The target was the protein SprT from Shewanella oneidensis: MQQQILERIEDCYQQAEAYFKRAFPRPTTQFTLRGRSAGTAHLQQNRLRFNPVLLRENSEAFLAEVVPHEISHLLCFQIFGKTKPHGREWQSIMLKLFKISPNTTHNFDTQSVKGKDVEYRCACGPIRLGIRRHNKVLRGETRYLCKRCHTHLTLA

The starting binder was a nanobody (VHH), numbered here sequentially along its chain: QLQLVESGGGLVQAGGSMRLSCAASGSISSFLMGWHRQAPGKQRELVAAIIAEFILYDDSVKGRFTISRDNTKNTVYLQMNSLKVEDTAVYYCARRVVGINGKEYWGQGTQVTVSS

In silico complex, binder last:
């Protein structure tokens, strides 16, 4: 199954290169995502992560939709830079290149692409901090509190 | 160093048409080319962009403006029809490469003034 995902990624990139008439660097791919999310695109690292449990249970949906969804985030970044994750640029790539309706929904989470941020935790669960705030924590300059549970955020 | 030179701006009555040109001193064929505009006191905003066959328009100009390119002349065009007073701005041509070590090149701009 994972090999079929890697082959699908290559097919998507060959399609994109023919369409845009430029080269795109191939991402690294990992099957390490956990929880309810099907996949994540890491723009700065040119990296894809997929949920192996959801993949085993939904392989056809991954090949048909989840893979091009996440690749479209990487392509959008490589072409336009920082944009709204499911904005007009992403939607146009999904429709015009991959011929997939950007309004399609499925039963599992597909995470939006984020710029640089870092996962922290509090008693309420995971929280994302931007890289500027994260660096302040690493330097010992500050600590941040969750506004709901009033516990300090800790690195996950 | 790539140079971009806009031309074709000027004064036009509302409802009229105008064509802008952007001549590049080097190749444009593999790059994201775009037109941006900046009205007085406002931030620069994207009007239209083109890469290969992919074209994107701002909603405010869809159906009225057409971006095109001629790779043999290294020139990008913006055909502006049904002009409105709200289209009054300085129009800038850009060539962008985004990502690590990406460079942006901008022209000096050309004034478009739409009178009522």
């Amino acid at each position: 199954m994972q090999q079929q995902i890697l082959e699908r990624i290559e097919d998507c990139y060959q399609q994109a290169e023919a369409y845009f008439k430029r080269a795109f660097p191939r991402p690294t791919t990992q099957f390490t995502l956990r929880g309810r999310s099907a996949g994540t695109a890491h723009l700065q690292q040119n990296r894809l992560r997929f949920n192996p449990v959801l993949l085993r249970e939904n392989s056809e949906a991954f090949l048909a939709e989840v893979v091009p969804h996440e690749i479209s985030h990487l392509l959008c970044f490589q072409i336009f830079g920082k944009t709204k994750p499911h904005g007009r640029e992403w939607q146009s790539i999904m429709l015009k290149l991959f011929k997939i309706s950007p309004n399609t929904t499925h039963n599992f989470d597909t995470q939006s692409v984020k710029g640089k941020d870092v996962e922290y935790r509090c008693a309420c669960g995971p929280i994302r901090l931007g890289i500027r705030r994260h660096n302040k924590v690493l330097r010992g300059e500050t600590r941040y509190l969750c506004k709901r549970c009033h516990t300090h955020l800790t690195l996950a | 160093q790539l140079q971009l030179v806009e031309s074709g701006g000027g004064l036009v009555q509302a409802g009229g048409s105008m064509r802008l040109s952007c001549a590049a001193s080097g190749s444009i064929s593999s790059f994201l080319m775009g037109w941006h505009r900046q009205a007085p006191g406002k931030q620069r905003e994207l009007v239209a962009a083109i890469i290969a066959e992919f074209i994107l328009y701002d909603d405010s100009v869809k159906g009225r403006f057409t971006i095109s390119r001629d790779n043999t002349k290294n020139t990008v065009y913006l055909q502006m029809n049904s002009l409105k007073v709200e289209d009054t701005a300085v129009y800038y041509c850009a060539r962008r490469v985004v990502g690590i070590n990406g460079k942006e090149y901008w022209g000096q701009g050309t004034q478009v003034t739409v009178s009522s």

All structures and binding changes described here were predicted by computation, and none was measured.

The first variant combined p.Leu32Tyr in CDR1 with p.Asp58Trp in CDR2, and the predicted result was a large setback. The binder's Leu32 had rested against the target's Ile79 and Phe80, while its Asp58 had formed a salt bridge with target Arg88. Tryptophan could not supply that negative charge, and tyrosine may have crowded the hydrophobic contact. However, the variant had no reliable pose, and neither mutation could be blamed individually. The starting sequence remained the working design.

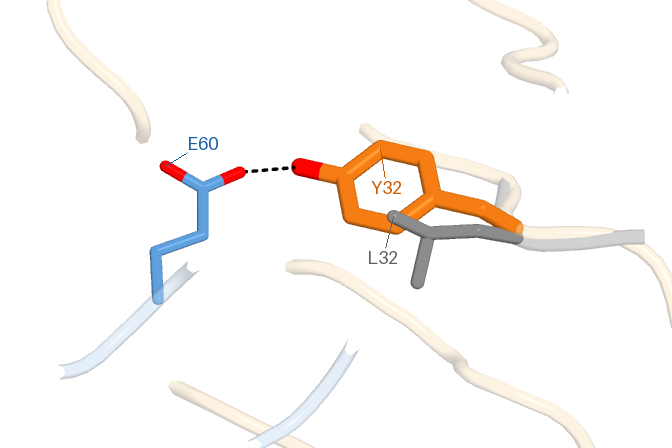
The site of p.Leu32Tyr is shown with target Glu60, the old binder laid onto the new pose, with the old side chain gray, the new one orange and target residues blue. Here and below, any dashes link polar atoms that lie close in one sampled model; the text counts only contacts that most of the models share.

With p.Leu56Lys in CDR2, the binder was predicted to hold the target far less firmly. Leucine had packed against the target's Arg88 and Glu89, whereas the lysine variant could not be placed with confidence and was dropped. Charged residues also have hydrocarbon stems, which probably suited leucine, and a new positive charge may have been repelled by the arginine.

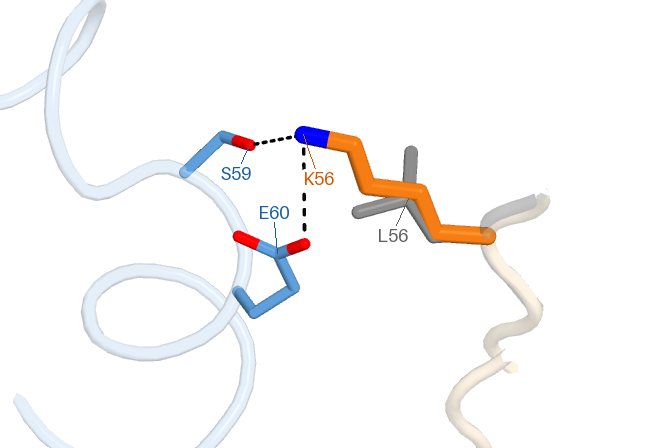
The site of p.Leu56Lys is shown with target Ser59 and Glu60, the old binder laid onto the new pose.

With p.Val98Leu in place in CDR3, the modelled binder appeared to match the working design. Valine had touched the target's Ile79 and Gly81; leucine reached its Arg22 and Gln78 instead, and binder Ile100 gained contact with target Phe77. The longer side chain seemed to trade one patch for an equivalent one, and valine stayed.

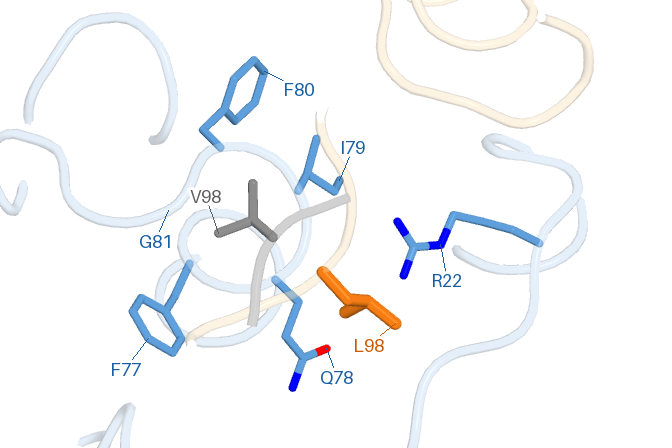
The mutation p.Val98Leu is shown with target Arg22 and the stretch from Phe77 to Gly81.

As for p.Phe54Leu in CDR2, predicted binding ended up about as good as before. Phenylalanine had lain against the target's Tyr19, Phe20, Phe80, Ser92, Ile93 and Lys96, and the smaller leucine let go of Tyr19 and Ile93. The backbone hydrogen bond from binder Ile55 to target Lys96 disappeared, along with some neighbouring packing. New hydrogen bonds, from binder Ser30 to target Lys21 and from binder Tyr57 to target Arg88, may have compensated. The mutation was not kept.

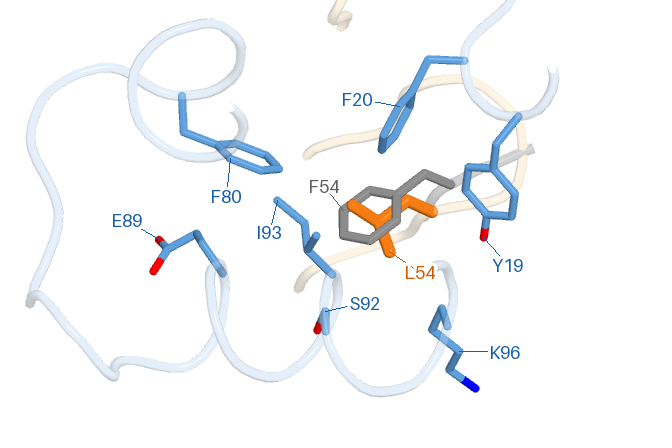
The mutation p.Phe54Leu is shown among target Tyr19, Phe20, Phe80, Ser92, Ile93 and Lys96.

In brief, the prediction for p.Phe54Ser was much worse. The aromatic ring's broad contact gave way to a complex with no dependable arrangement, so phenylalanine stayed. Since leucine had been tolerated, the position seemed to need hydrophobic bulk more than a ring, and small, polar serine offered too little.

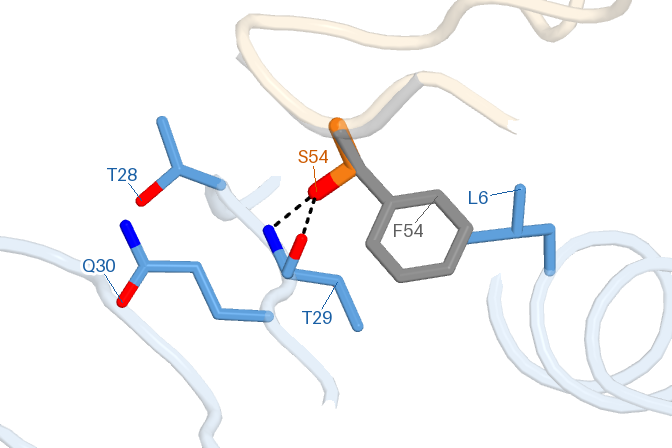
The site of p.Phe54Ser is shown with target Leu6, Thr28, Thr29 and Gln30, the old binder overlaid on the new pose.

According to the prediction, p.Ile51Tyr in CDR2 made binding far weaker. Isoleucine had nestled against the target's Phe20 and Ile79, and a long, rigid ring with a hydroxyl may not have fitted that nonpolar spot. No trustworthy pose emerged, and the variant was discarded.

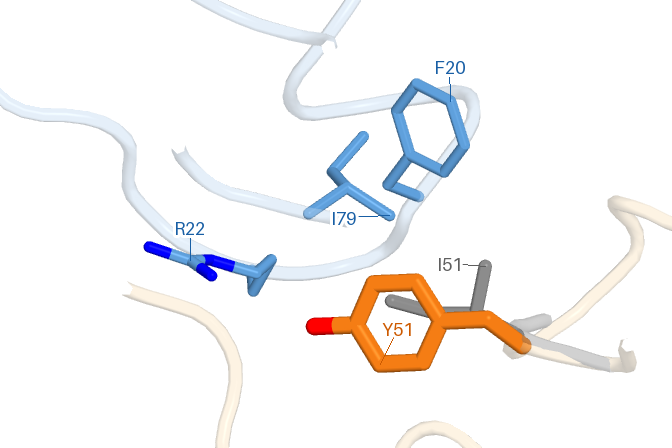
The mutation p.Ile51Tyr is shown with target Phe20, Arg22 and Ile79.

The computed verdict on p.Ala52Tyr, next along CDR2, was a large setback. Alanine had sat against the target's Phe20 and Lys21, where there was perhaps room for little more than its methyl group. With tyrosine the binder's placement became uncertain, and alanine was retained.

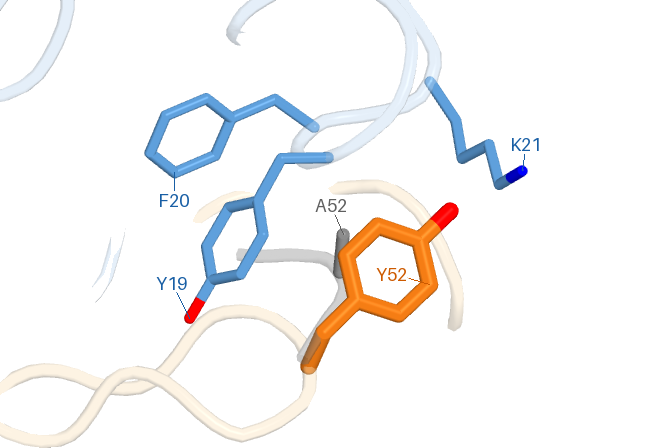
The mutation p.Ala52Tyr is shown with target Tyr19, Phe20 and Lys21.

With p.Leu32Asn, the binder was expected to grip the target much less firmly. Asparagine is close to leucine in size, but its polar amide was probably a poor partner for the target's Ile79 and Phe80, which leucine had covered. The variant found no convincing pose and was set aside.

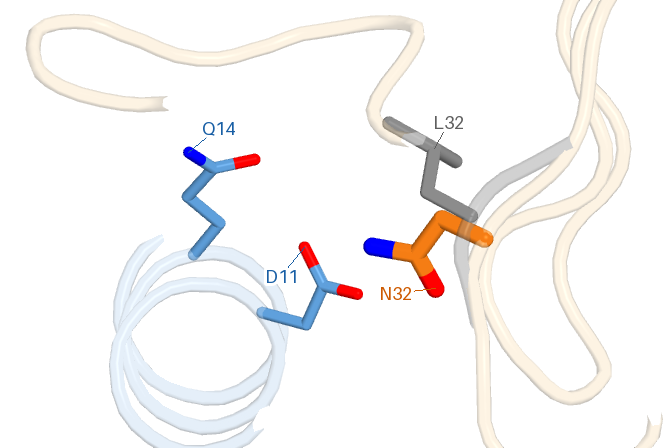
The site of p.Leu32Asn is shown with target Asp11 and Gln14, the old binder overlaid on the new pose.

With p.Ile55Thr in place in CDR2, the binder was predicted to outbind the working design. Both residues made the same hydrogen bond to target Lys96 through their backbone, so the contacts did not explain the gain. This variant became the working design.

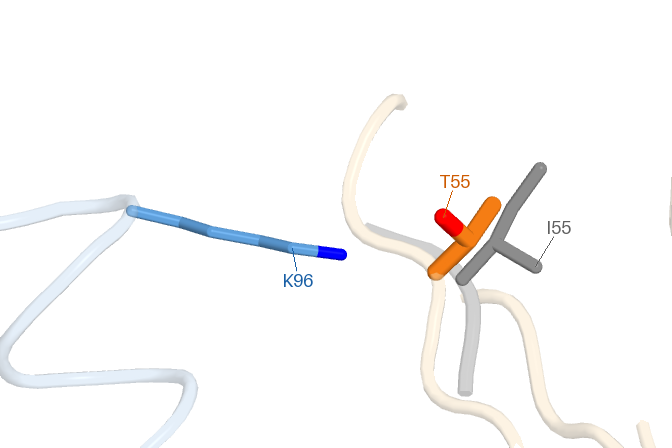
The mutation p.Ile55Thr is shown with target Lys96.

As for p.Ala49Phe together with p.Phe54Ile, both in CDR2, the binder ended up with about the same computed affinity. Alanine had only grazed target Phe80, whereas the new phenylalanine packed against it and target Glu89. Isoleucine at position 54 gave up the target's Tyr19 and Phe80, and among other shifts, binder Thr55 lost its hydrogen bond to target Lys96. Gains and losses may have cancelled, and neither mutation was carried forward.

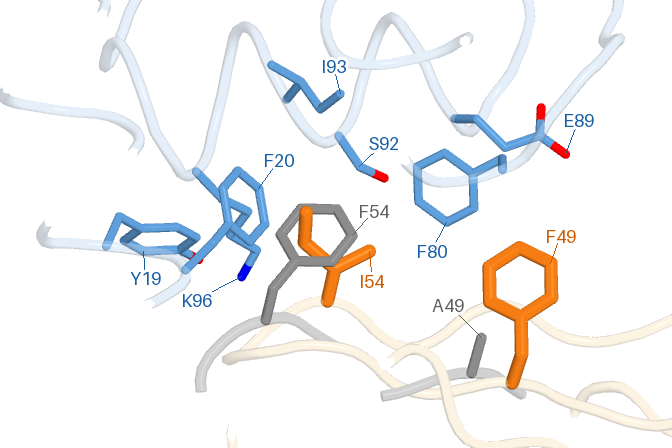
The mutations p.Ala49Phe and p.Phe54Ile are shown among target Tyr19, Phe20, Phe80, Glu89, Ser92, Ile93 and Lys96.

In a word, the predicted effect of p.Glu53Asp in CDR2 was neutral. Glutamate had merely brushed target Tyr19, and the shorter aspartate made no lasting contact, so there was apparently little to lose. Binder Ser30 gained a hydrogen bond to the backbone of target Lys21, but the working design stayed unchanged.

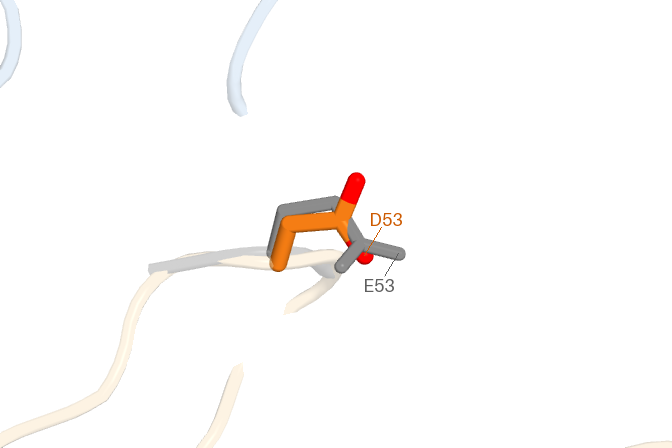
The mutation p.Glu53Asp is shown with no target residue close enough to draw.

On this prediction, pairing p.Ile51Leu with p.Gly99Ser in CDR3 made binding weaker. Leucine kept isoleucine's contacts with target Phe20 and Ile79, while serine skimmed target Arg22 and Gln78 where glycine had had no steady partner. The binder's Val98 and Ile100 gained contacts with target Arg22 and Phe77 respectively, but its Leu32 lost target Ile79. These shifts did not reveal which mutation was responsible, and the pair was rejected.

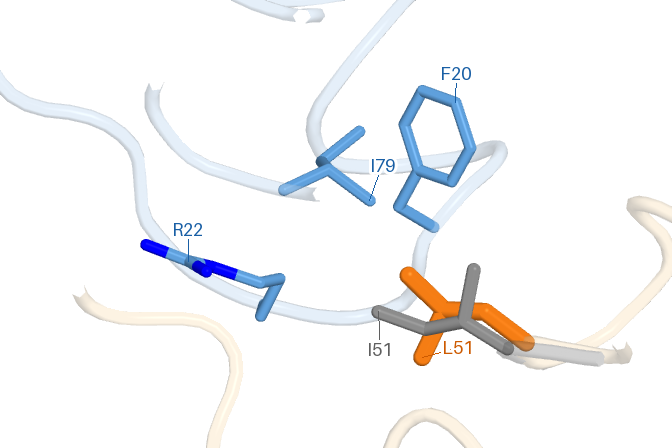
The mutation p.Ile51Leu is shown with target Phe20, Arg22 and Ile79.

The computed verdict on p.Ile51Leu combined with p.Glu53Asp was a large improvement. Leucine again lay against target Phe20 and Ile79, but aspartate now formed a salt bridge with target Lys21. In CDR3, binder Arg96 gained hydrogen bonds to the backbone of target Gln78 and Ile79 and packed against the latter, while binder Leu56 lost target Arg88. Because aspartate alone had been neutral, the gain seemed to need the leucine, either by itself or in cooperation with it. Both mutations joined Thr55 in the working design.

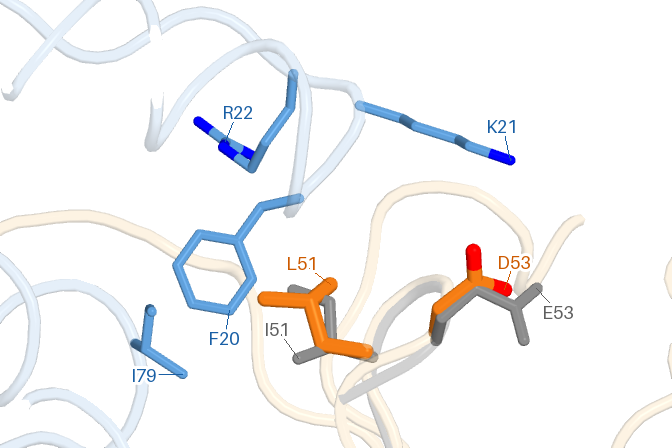
The mutations p.Ile51Leu and p.Glu53Asp are shown with target Phe20, Lys21, Arg22 and Ile79.

With p.Gly99Ser alone, the modelled binder held the target far less firmly. In the updated working design, Gly99 had made a backbone-to-backbone hydrogen bond with target Gln78; serine only grazed target Arg22. The binder's Asp53 salt bridge and Arg96 hydrogen bonds vanished too, despite some new contacts elsewhere. Glycine can adopt backbone shapes that other residues resist, so serine may have distorted the loop, which would also fit the earlier pair containing it. Glycine stayed.

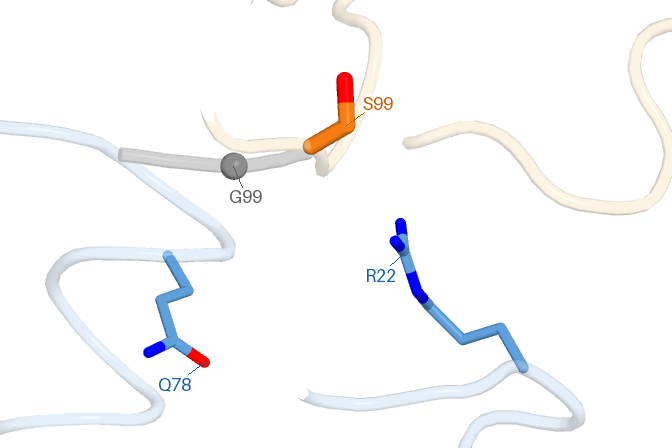
The mutation p.Gly99Ser is shown with target Arg22 and Gln78.

With p.Ile100Leu in place in CDR3, predicted binding appeared to match that of the working design. Isoleucine had touched the target's Gln44, Phe77 and Gln78, while leucine touched its Asn46 and Gln78. Binder Arg96 lost part of its hold, possibly offset by new contacts from binder Val98 to target Arg22 and Phe24. The mutation was not adopted.

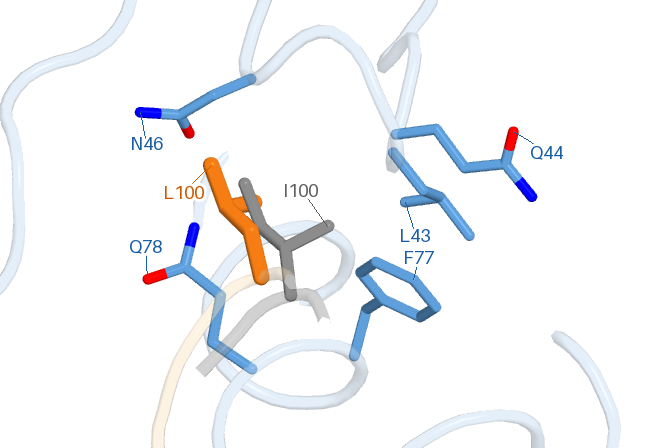
The mutation p.Ile100Leu is shown with target Leu43, Gln44, Asn46, Phe77 and Gln78.

As for p.Glu104Gln in CDR3, the binder ended up binding better in the prediction. Neither residue made steady contact with the target, although the backbone of binder Ser30 gained a hydrogen bond to target Arg22. Removing a negative charge may have acted indirectly, through loop shape or electrostatics, but the contacts left the cause open. The mutation entered the working design.

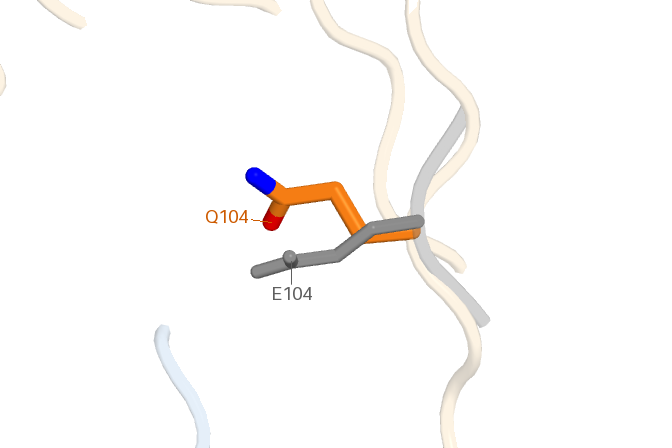
The mutation p.Glu104Gln is shown with no target residue near enough to draw.

Summed up in a word, p.Ser30Glu in CDR1 was computed to be neutral. The hydrogen bond to target Arg22 persisted, plausibly because it used the binder's backbone and needed no particular side chain. Binder Asn101 gained a hydrogen bond to target Gln44, while binder Val98 lost contact with target Gln78. Serine was retained.

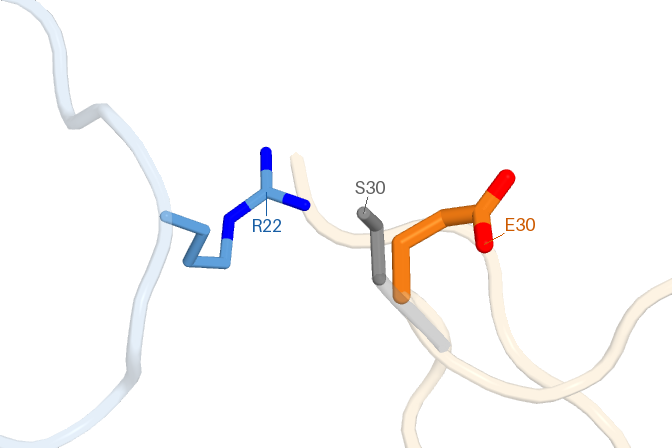
The mutation p.Ser30Glu is shown with target Arg22.

According to the prediction, p.Arg96Ile made binding far weaker. The binder's arginine had donated hydrogen bonds to the backbone of target Gln78 and Ile79 while lying against target Ile79 and Phe80. Isoleucine scarcely reached Ile79, and binder Ser30 and Val98 both lost target Arg22. A short hydrophobic side chain apparently could not replace arginine's combination of reach and polar tip, so the variant was dropped.

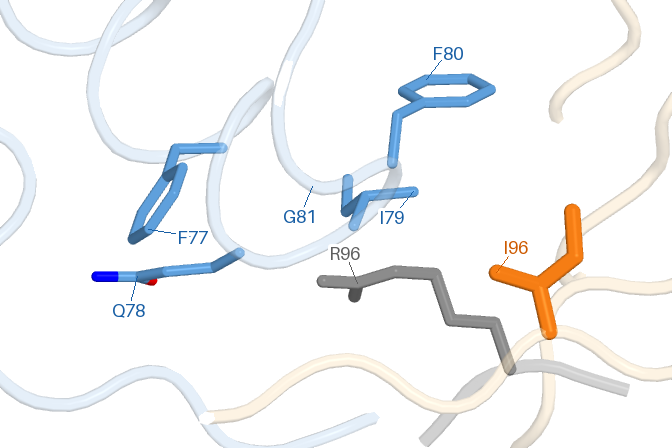
The mutation p.Arg96Ile is shown with the target stretch from Phe77 to Gly81.

For p.Leu56Ala, the predicted result was a large setback. Leucine had by now been packing against target Phe80 and Glu89, and trimming it left the binder without a reliable pose. Together with the lysine result, this suggested a need for both size and nonpolar character, and leucine stayed.

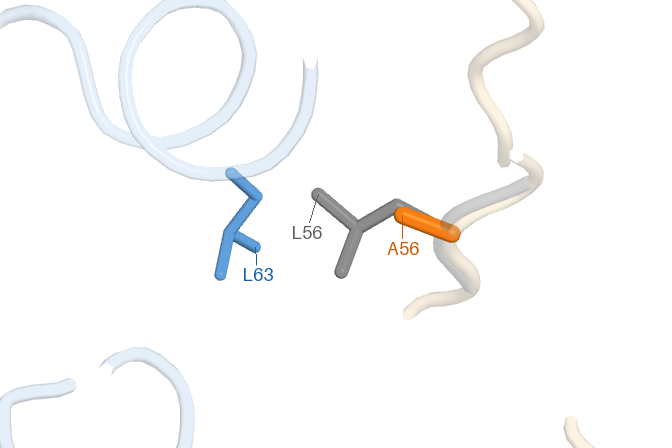
The site of p.Leu56Ala is shown with target Leu63, the old binder overlaid on the new pose.

The best design overall carried p.Ile51Leu, p.Glu53Asp, p.Ile55Thr and p.Glu104Gln. It had a confidently modelled interface and was predicted to bind far better than the starting nanobody.

Its sequence was: QLQLVESGGGLVQAGGSMRLSCAASGSISSFLMGWHRQAPGKQRELVAAILADFTLYDDSVKGRFTISRDNTKNTVYLQMNSLKVEDTAVYYCARRVVGINGKQYWGQGTQVTVSS

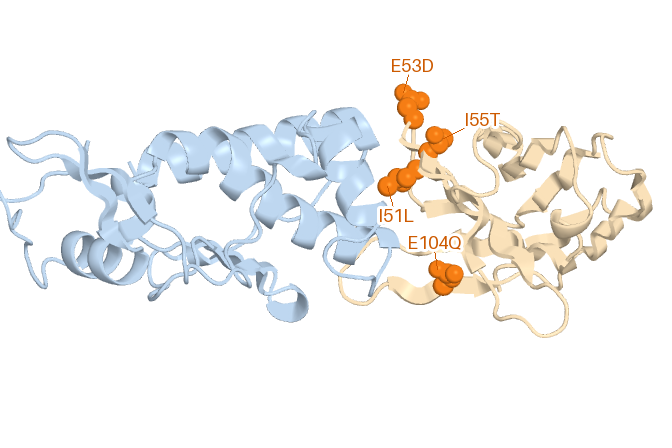
The whole final complex is shown with the target pale blue, the binder pale orange and the side chains that differ from the start as orange spheres.

Overall, the predictions favored a binder that covered the target's Phe20, Ile79 and Phe80 with well-fitted hydrophobic side chains. On the binder, that meant leucine at 32, 51 and 56, a small alanine at 52, and a sizeable nonpolar residue at 54, where phenylalanine and leucine fared alike. In CDR3, they favored Arg96 and Gly99 for hydrogen bonds to the target's backbone around Gln78, with aliphatic residues at 98 and 100.

Around that core, the preferred binder had threonine at 55, uncharged glutamine at 104, and Asp58 paired with target Arg88. Its Asp53 was favored in company with Leu51, although the salt bridge to target Lys21 was not evident in the final interface. The predictions argued against tyrosine at binder positions 51 and 52, against the polar or charged replacements tried at 32, 54 and 56, and against shrinking Leu56 or giving up Arg96 or Gly99.